Interviewer: The target is the CheY-P phosphatase CheX from Bacillales: MSVKESTHITELLNATIKSINNVITMGNTISKPAIVEHTLHLNYGVLIGFVGEIKGKLIITGELEVFSMIGEKLFGMPLEGEMLKSFTGELGNMIAGGISTDIGNQGVEIDITSPTIIEGDSVLSGYKKGIQLQVQLDEAHHFELSLLIDD

The starting minibinder is: SIEELLRRVFRVMMLALRHFREYGEPVKIVQRLKKGDKEVVVEAIVRNEKELRALLKKTLEEVMAMR

Predicted structure:
């Protein structure tokens, strides 16, 4: 692995962990990163693209009820339908934006795309490197964040 | 679109919530949300999370009414 690739991956992971904690303002535990070497299967989540010096995608996925619980924990109200999807989209947008800002301060320029809500059985493939973090919110609730790098 | 307006509402409220949890100080929220001829204007000083949550509920209801 080249020095440049190693530096970007480490910086990207650190920026991701920092951004999750800045946006998800409730208790959470973030797992060690794991390699995703095959297709990614999901049913609900948000996709945000990276463009620039790093090209790829950020995927936030989990059970629909997990994102409803995050919204309820933060705002004290149930989120459903269009409101929940808009909330999920903005959650992804803020996490991706924080990554972009943090890595940009380290000299790596990227931009993010608008969030895309993913609903229904979906399979993502075609990426060169995949790294996944599990974000545990409590004993019963977690979501996954995947960085899929085109390289 | 209504989806974009909702995202903008959530963005402001999430930033305000982070401020309360980090600094414990009041936040002035100013937001103007337009769709066609309809407009929702939010201008309020919120002093705690309870007031923020009440403002969010009201704002979301008003934006959904623009549909």
């Amino acid at each position: 692995m080249s020095v440049k690739e190693s530096t970007h991956i480490t910086e990207l992971l650190n920026a991701t962990i920092k951004s999750i904690n800045n946006v998800i303002t409730m208790g959470n535990t973030i797992s060690k990163p794991a390699i995703v070497e095959h297709t990614l299967h999901l049913n609900y989540g948000v996709l945000i693209g990276f463009v620039g010096e790093i090209k790829g995608k950020l995927i936030i996925t989990g059970e629909l009820e997990v994102f409803s619980m995050i919204g309820e924990k933060l705002f004290g109200m149930p989120l459903e339908g269009e409101m929940l999807k808009s909330f999920t989209g903005e959650l992804g947008n803020m996490i991706a934006g924080g990554i972009s800002t943090d890595i940009g301060n380290q000299g790596v320029e990227i931009d993010i795309t608008s969030p895309t809500i993913i609903e229904g059985d979906s399979v993502l493939s075609g990426y060169k490197k995949g790294i996944q973090l599990q974000v545990q919110l409590d004993e019963a609730h977690h979501f996954e964040l995947s960085l899929l790098i085109d390289d | 679109s209504i989806e974009e307006l909702l995202r903008r509402v959530f963005r402001v409220m999430m930033l305000a919530l982070r401020h309360f949890r980090e600094y414990g100080e009041p936040v002035k929220i100013v937001q103007r949300l337009k769709k066609g001829d309809k407009e929702v204007v939010v201008e309020a000083i919120v002093r705690n999370e309870k007031e923020l949550r009440a403002l969010l509920k009201k704002t979301l209801e008003e934006v959904m009414a623009m549909r």

Where do they meet?

Designer: Binder helices 1 and 2 cover a largely helical site. Target L74, F75, M83, F87, L91 and M94 offer hydrophobic surface, alongside polar T25 and S86 and acidic E82 and E90. All structures here are modelled, and the effects on binding are estimates that no experiment has tested.

Interviewer: How does the variant with R7Y, F10L, R18S and R53T compare with the start?

Designer: In helix 1, R7 touches target S86, G89, E90 and P115, F10 lies against target F75, L79, S86, F87 and E90, and R18 meets target T25. In helix 2, R53 hydrogen-bonds to the target backbone at K73 and L74. Predicted affinity is far lower. No reliable pose emerges, so the cause is unclear. The start remains the incumbent, our best design so far.

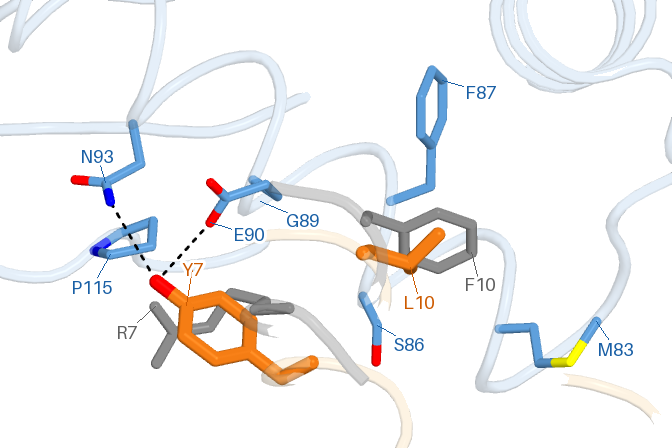
R7Y and F10L, with old side chains gray and new ones orange, near target S86, F87 and E90 in blue. Here and below, any dashes link polar atoms that lie close in one sampled model; only those that persist from model to model count as bonds in the text.

Interviewer: What about R11F, M14Y, E43D and E61D?

Designer: Helix 1's R11 forms a salt bridge with target E90, while M14 nestles against target F75, F87, L91 and M94. Neither swapped glutamate has a steady target partner. Predicted binding is about unchanged, and the incumbent stays. F11 rests on target E90 and M94, and Y14 hydrogen-bonds to target V23's backbone, perhaps offsetting the lost salt bridge and packing.

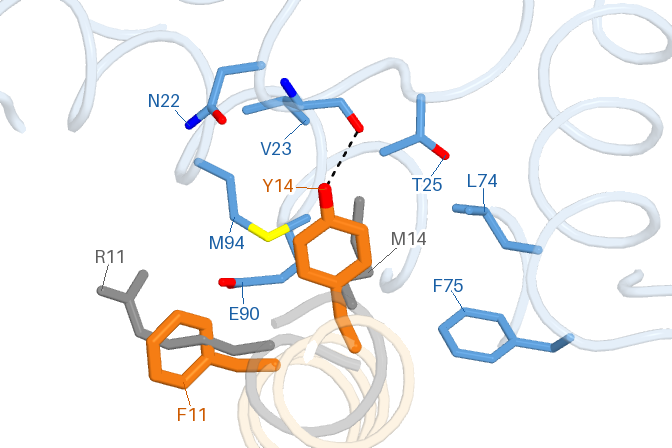
M14Y and R11F beside target V23, L74, E90 and M94.

Interviewer: And M14R, L17F, R18K and R53F?

Designer: Besides the contacts described for M14, R18 and R53, this involves helix 1's L17, which touches target L74. The swaps are predicted to diminish binding sharply. The binder's placement becomes uncertain; burying a charge at position 14 is one plausible cost.

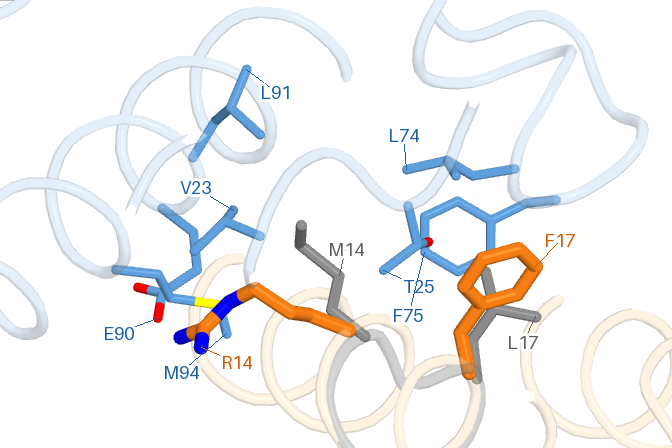
M14R and L17F, overlaid on the earlier pose, near target L74, F75 and M94.

Interviewer: Suppose the swaps are just R7L and F10L?

Designer: Both original residues contact target S86 and E90, with F10 also reaching target F75 and F87. Predicted affinity is much lower, with no dependable pose. Leucine may fill the ring's space poorly, but losing R7 could matter too.

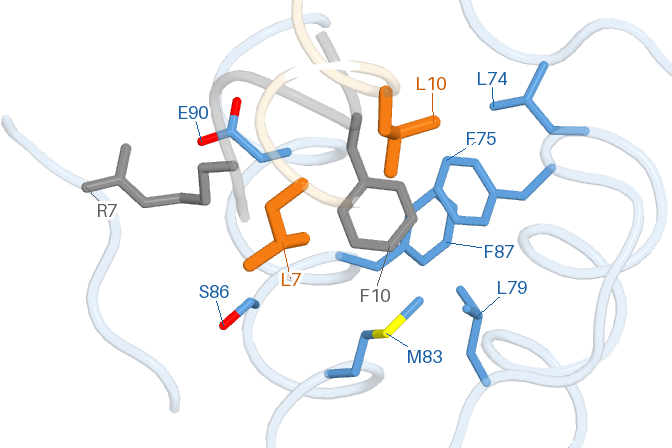
F10L and R7L near target F75, S86, F87 and E90.

Interviewer: What happens with F10R and L17W?

Designer: F10 sits by the target's aromatic pair, F75 and F87, and L17 by target L74. This is predicted to impair binding severely. No convincing complex forms, possibly because arginine suits that nonpolar surface badly or tryptophan crowds its edge.

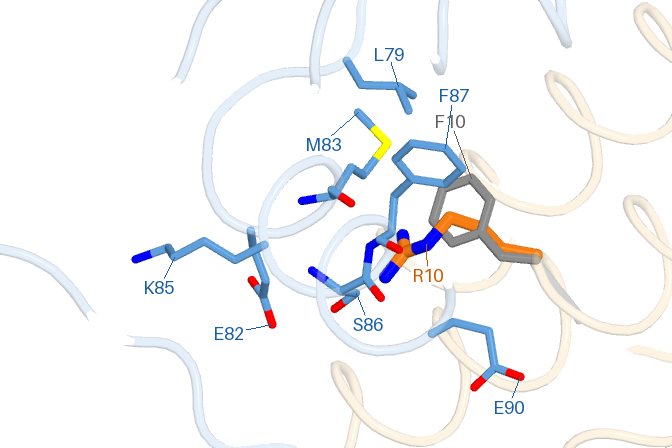
F10R, superimposed on the earlier pose, near target L79, S86 and F87.

Interviewer: How about M14E, R21F and L60F?

Designer: M14 occupies the patch around target L91, helix 1's R21 hydrogen-bonds to target T25, and helix 2's L60 touches target M77 and M83. The modelled interface deteriorates greatly, leaving no trustworthy pose. Stripping water from a charge at position 14 is again a suspect, though it isn't isolated.

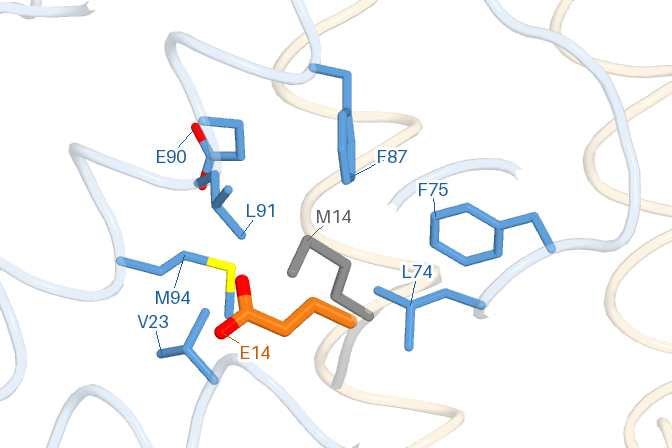
M14E, placed on the earlier pose, among target F75, F87, L91 and M94.

Interviewer: What do E3P, M14F and Q31E do?

Designer: E3, early in helix 1, grazes target E82 and S86. M14 sits in its hydrophobic patch, and Q31 in strand 1 has no lasting target contact. Predicted affinity is higher, making this the incumbent. F14 keeps methionine's partners and adds target V23, L74 and E90, suggesting that the ring fills the space better. P3 makes a backbone hydrogen bond to target S86, so credit may be shared. Binder R67 loses its salt bridge to target E82.

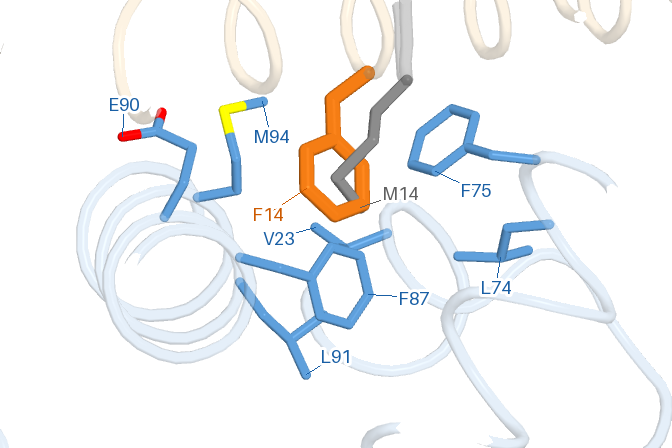
M14F among target V23, L74, F75, F87, L91 and M94.

Interviewer: From there, what about I2N and R53M?

Designer: I2, in helix 1, has no steady partner, whereas R53 bonds to the backbone of target K73 and L74. The modelled interface deteriorates. M53 still lies against target F75 and G76, but its side chain cannot donate those hydrogen bonds, which probably explains the loss.

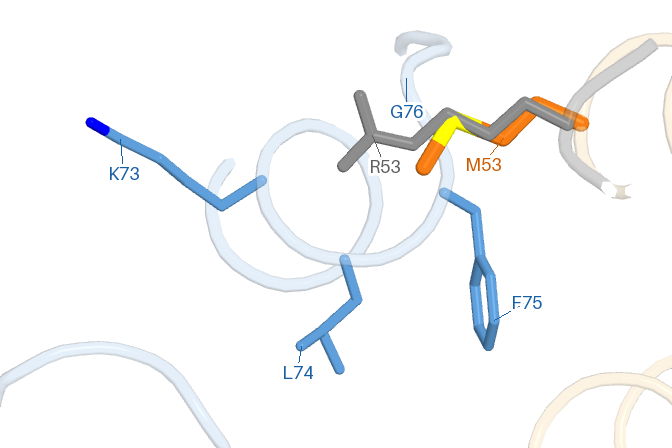
R53M beside target K73, L74, F75 and G76.

Interviewer: And R7K, R21E, R53H and L56F?

Designer: R7 touches target S86, G89 and P115, R21 now bonds to target N21's backbone, and R53 holds its backbone bonds. Helix 2's L56 meets target F75 and M77. Predicted affinity is lower. H53 keeps the bond to target L74 but not K73, E21 loses its bond, and K7 only brushes target E90. F56 reaches target L79, apparently too little compensation.

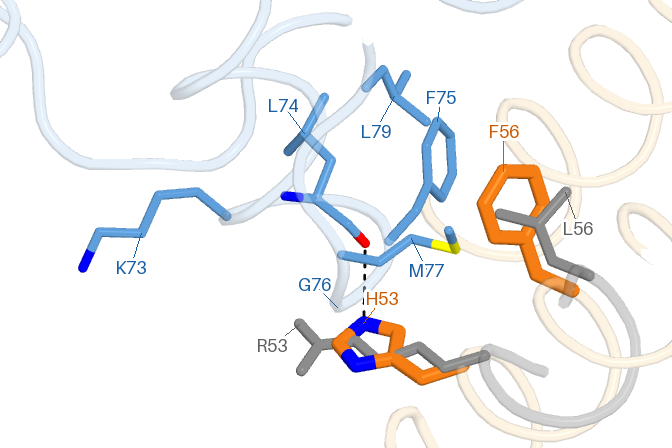
R53H and L56F near target L74, F75, M77 and L79.

Interviewer: What comes of F10I, R11K and L17F?

Designer: F10 contacts target L79, S86, F87 and E90, R11 pairs with that glutamate, and L17 touches target L74 and F75. Predicted affinity holds roughly level, so the incumbent stays. I10 retains much of the packing, while K11 loses the salt bridge. New bonds from binder R18 and R21 to the target backbone may compensate.

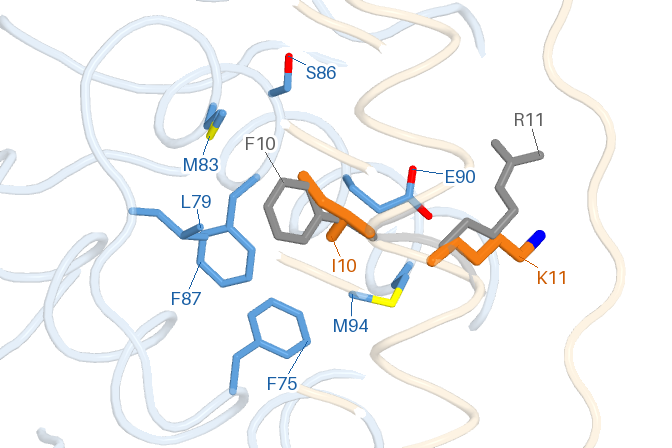
F10I and R11K near target F75, F87 and E90.

Interviewer: How does R18Q, F20L, R21V and I45T fare?

Designer: R18 only skims target M94, and R21 contacts target N21 and T25. F20 in helix 1 and I45 in strand 2 lack steady target contacts. The combination is predicted to boost binding and becomes the incumbent. Q18 hydrogen-bonds to target N22's backbone, while V21 hardly reaches target T25. The shorter, neutral glutamine may fit this rim better, though no swap is isolated.

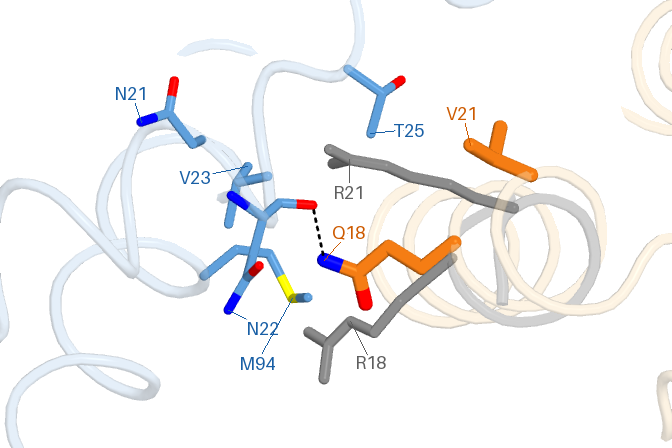
R18Q and R21V beside target N21, N22 and T25.

Interviewer: What about L6E, F10R, M13H and L17K?

Designer: Along helix 1, L6 touches target E82, M83 and S86, F10 meets target F87, and M13 and L17 lean on target F75. Predicted affinity is far lower. No pose is credible, probably because polar and charged groups replace so much of the hydrophobic face.

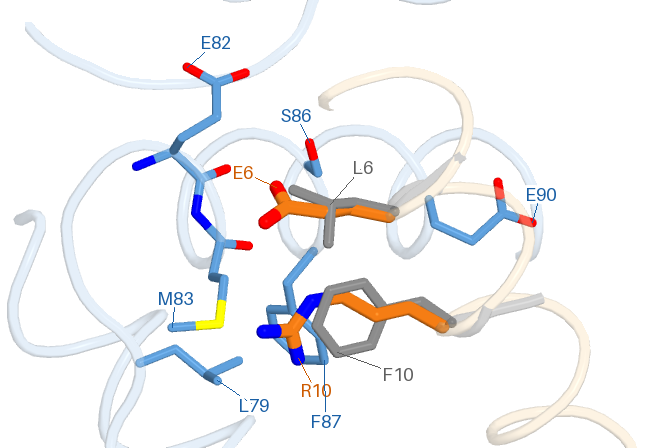
F10R and L6E, overlaid on the earlier pose, near target E82, M83 and F87.

Interviewer: And R11N, L52F and R53Y?

Designer: R11 rests on target E90, helix 2's L52 grazes target F75, and R53 bonds to target K73's backbone. These swaps are predicted to impair binding greatly. N11 hydrogen-bonds to target E90 and both new rings touch target F75, but the backbone bond disappears. That may contribute, though the contacts don't explain so large a drop.

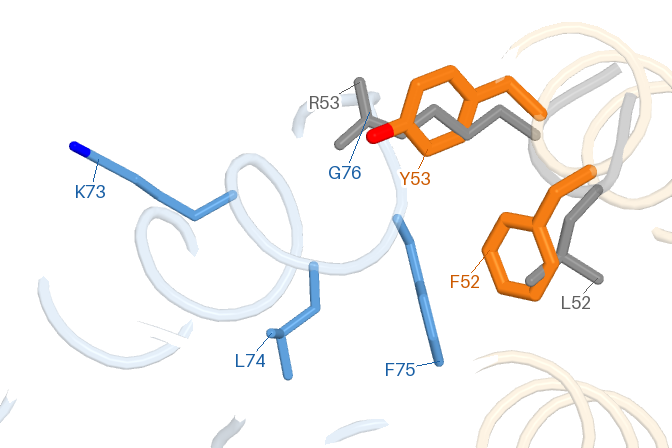
R53Y and L52F near target K73, F75 and G76.

Interviewer: What follows from E22K and L56V?

Designer: E22 in helix 1 has no regular target partner; L56 touches target F75 and M77. The modelled interface improves, and both swaps carry forward. V56 keeps target F75, while binder K57 picks up target M77 and binder F10 regains target F75. The smaller side chain may let its neighbours settle, or K22's charge may help indirectly.

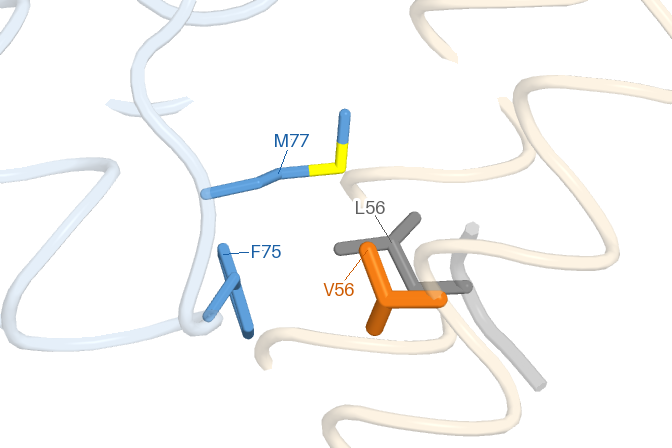
L56V beside target F75 and M77.

Interviewer: How about L6I, F10I and V21I?

Designer: L6 meets target E82, M83 and S86, F10 spans target F75, L79, S86, F87 and E90, and V21 touches target T25. Predicted affinity is much lower. I10 keeps only target F87 and E90, I6 loses target E82, and I21 stays on target T25. Since F10I is tolerated in an earlier variant, its fit probably depends on its neighbours.

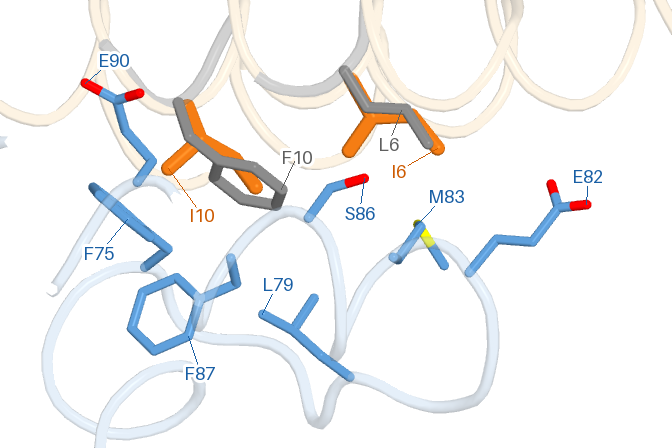
F10I and L6I near target F75, E82, M83 and F87.

Interviewer: And L6V, R7I and F10A?

Designer: All three original residues touch target S86, with R7 also reaching target P115 and F10 the aromatic pair. This variant is predicted to diminish binding steeply. It has no reliable pose, plausibly because the smaller side chains leave gaps.

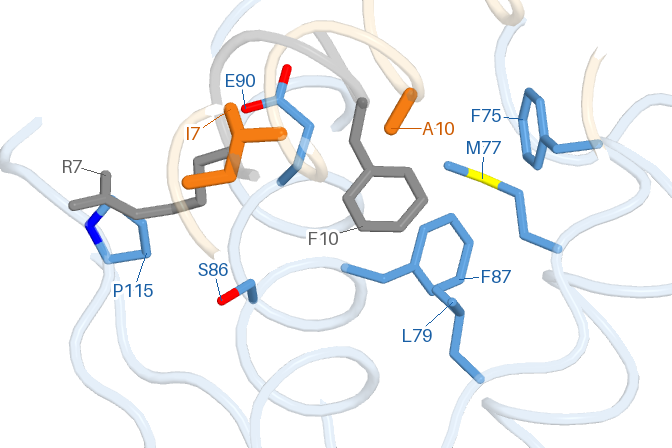
F10A and R7I near target F75, S86, F87 and P115.

Interviewer: Which design comes out best overall?

Designer: The one carrying E3P, M14F, R18Q, F20L, R21V, E22K, Q31E, I45T and L56V, with predicted affinity far higher than the start's: SIPELLRRVFRVMFLALQHLVKYGEPVKIVERLKKGDKEVVVEATVRNEKELRALVKKTLEEVMAMR

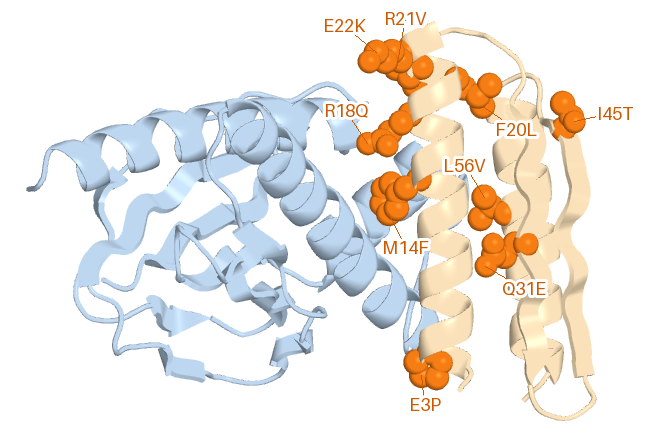
The final complex, with the target pale blue, the binder pale orange and side chains changed from the start as orange spheres.

Interviewer: So what does this target want from a binder?

Designer: The predictions favor a hydrophobic face on helix 1, with phenylalanines at 10 and 14 against target F75 and F87, flanked by binder L6, M13 and L17. On helix 2, compact V56 meets target F75, while L60 and M64 cover target M83.

Around that core, they favor hydrogen bonds to the target backbone, from arginine at 53 and probably glutamine at 18. Binder R7 lies along target S86 and P115, and binder R11 pairs with target E90, although that salt bridge appears replaceable.

Because the swaps come in groups, each preference is an inference. Still, the predictions argue against charge at binder positions 10 and 14, against replacing R53, and against shrinking F10 while also changing L6 or R7.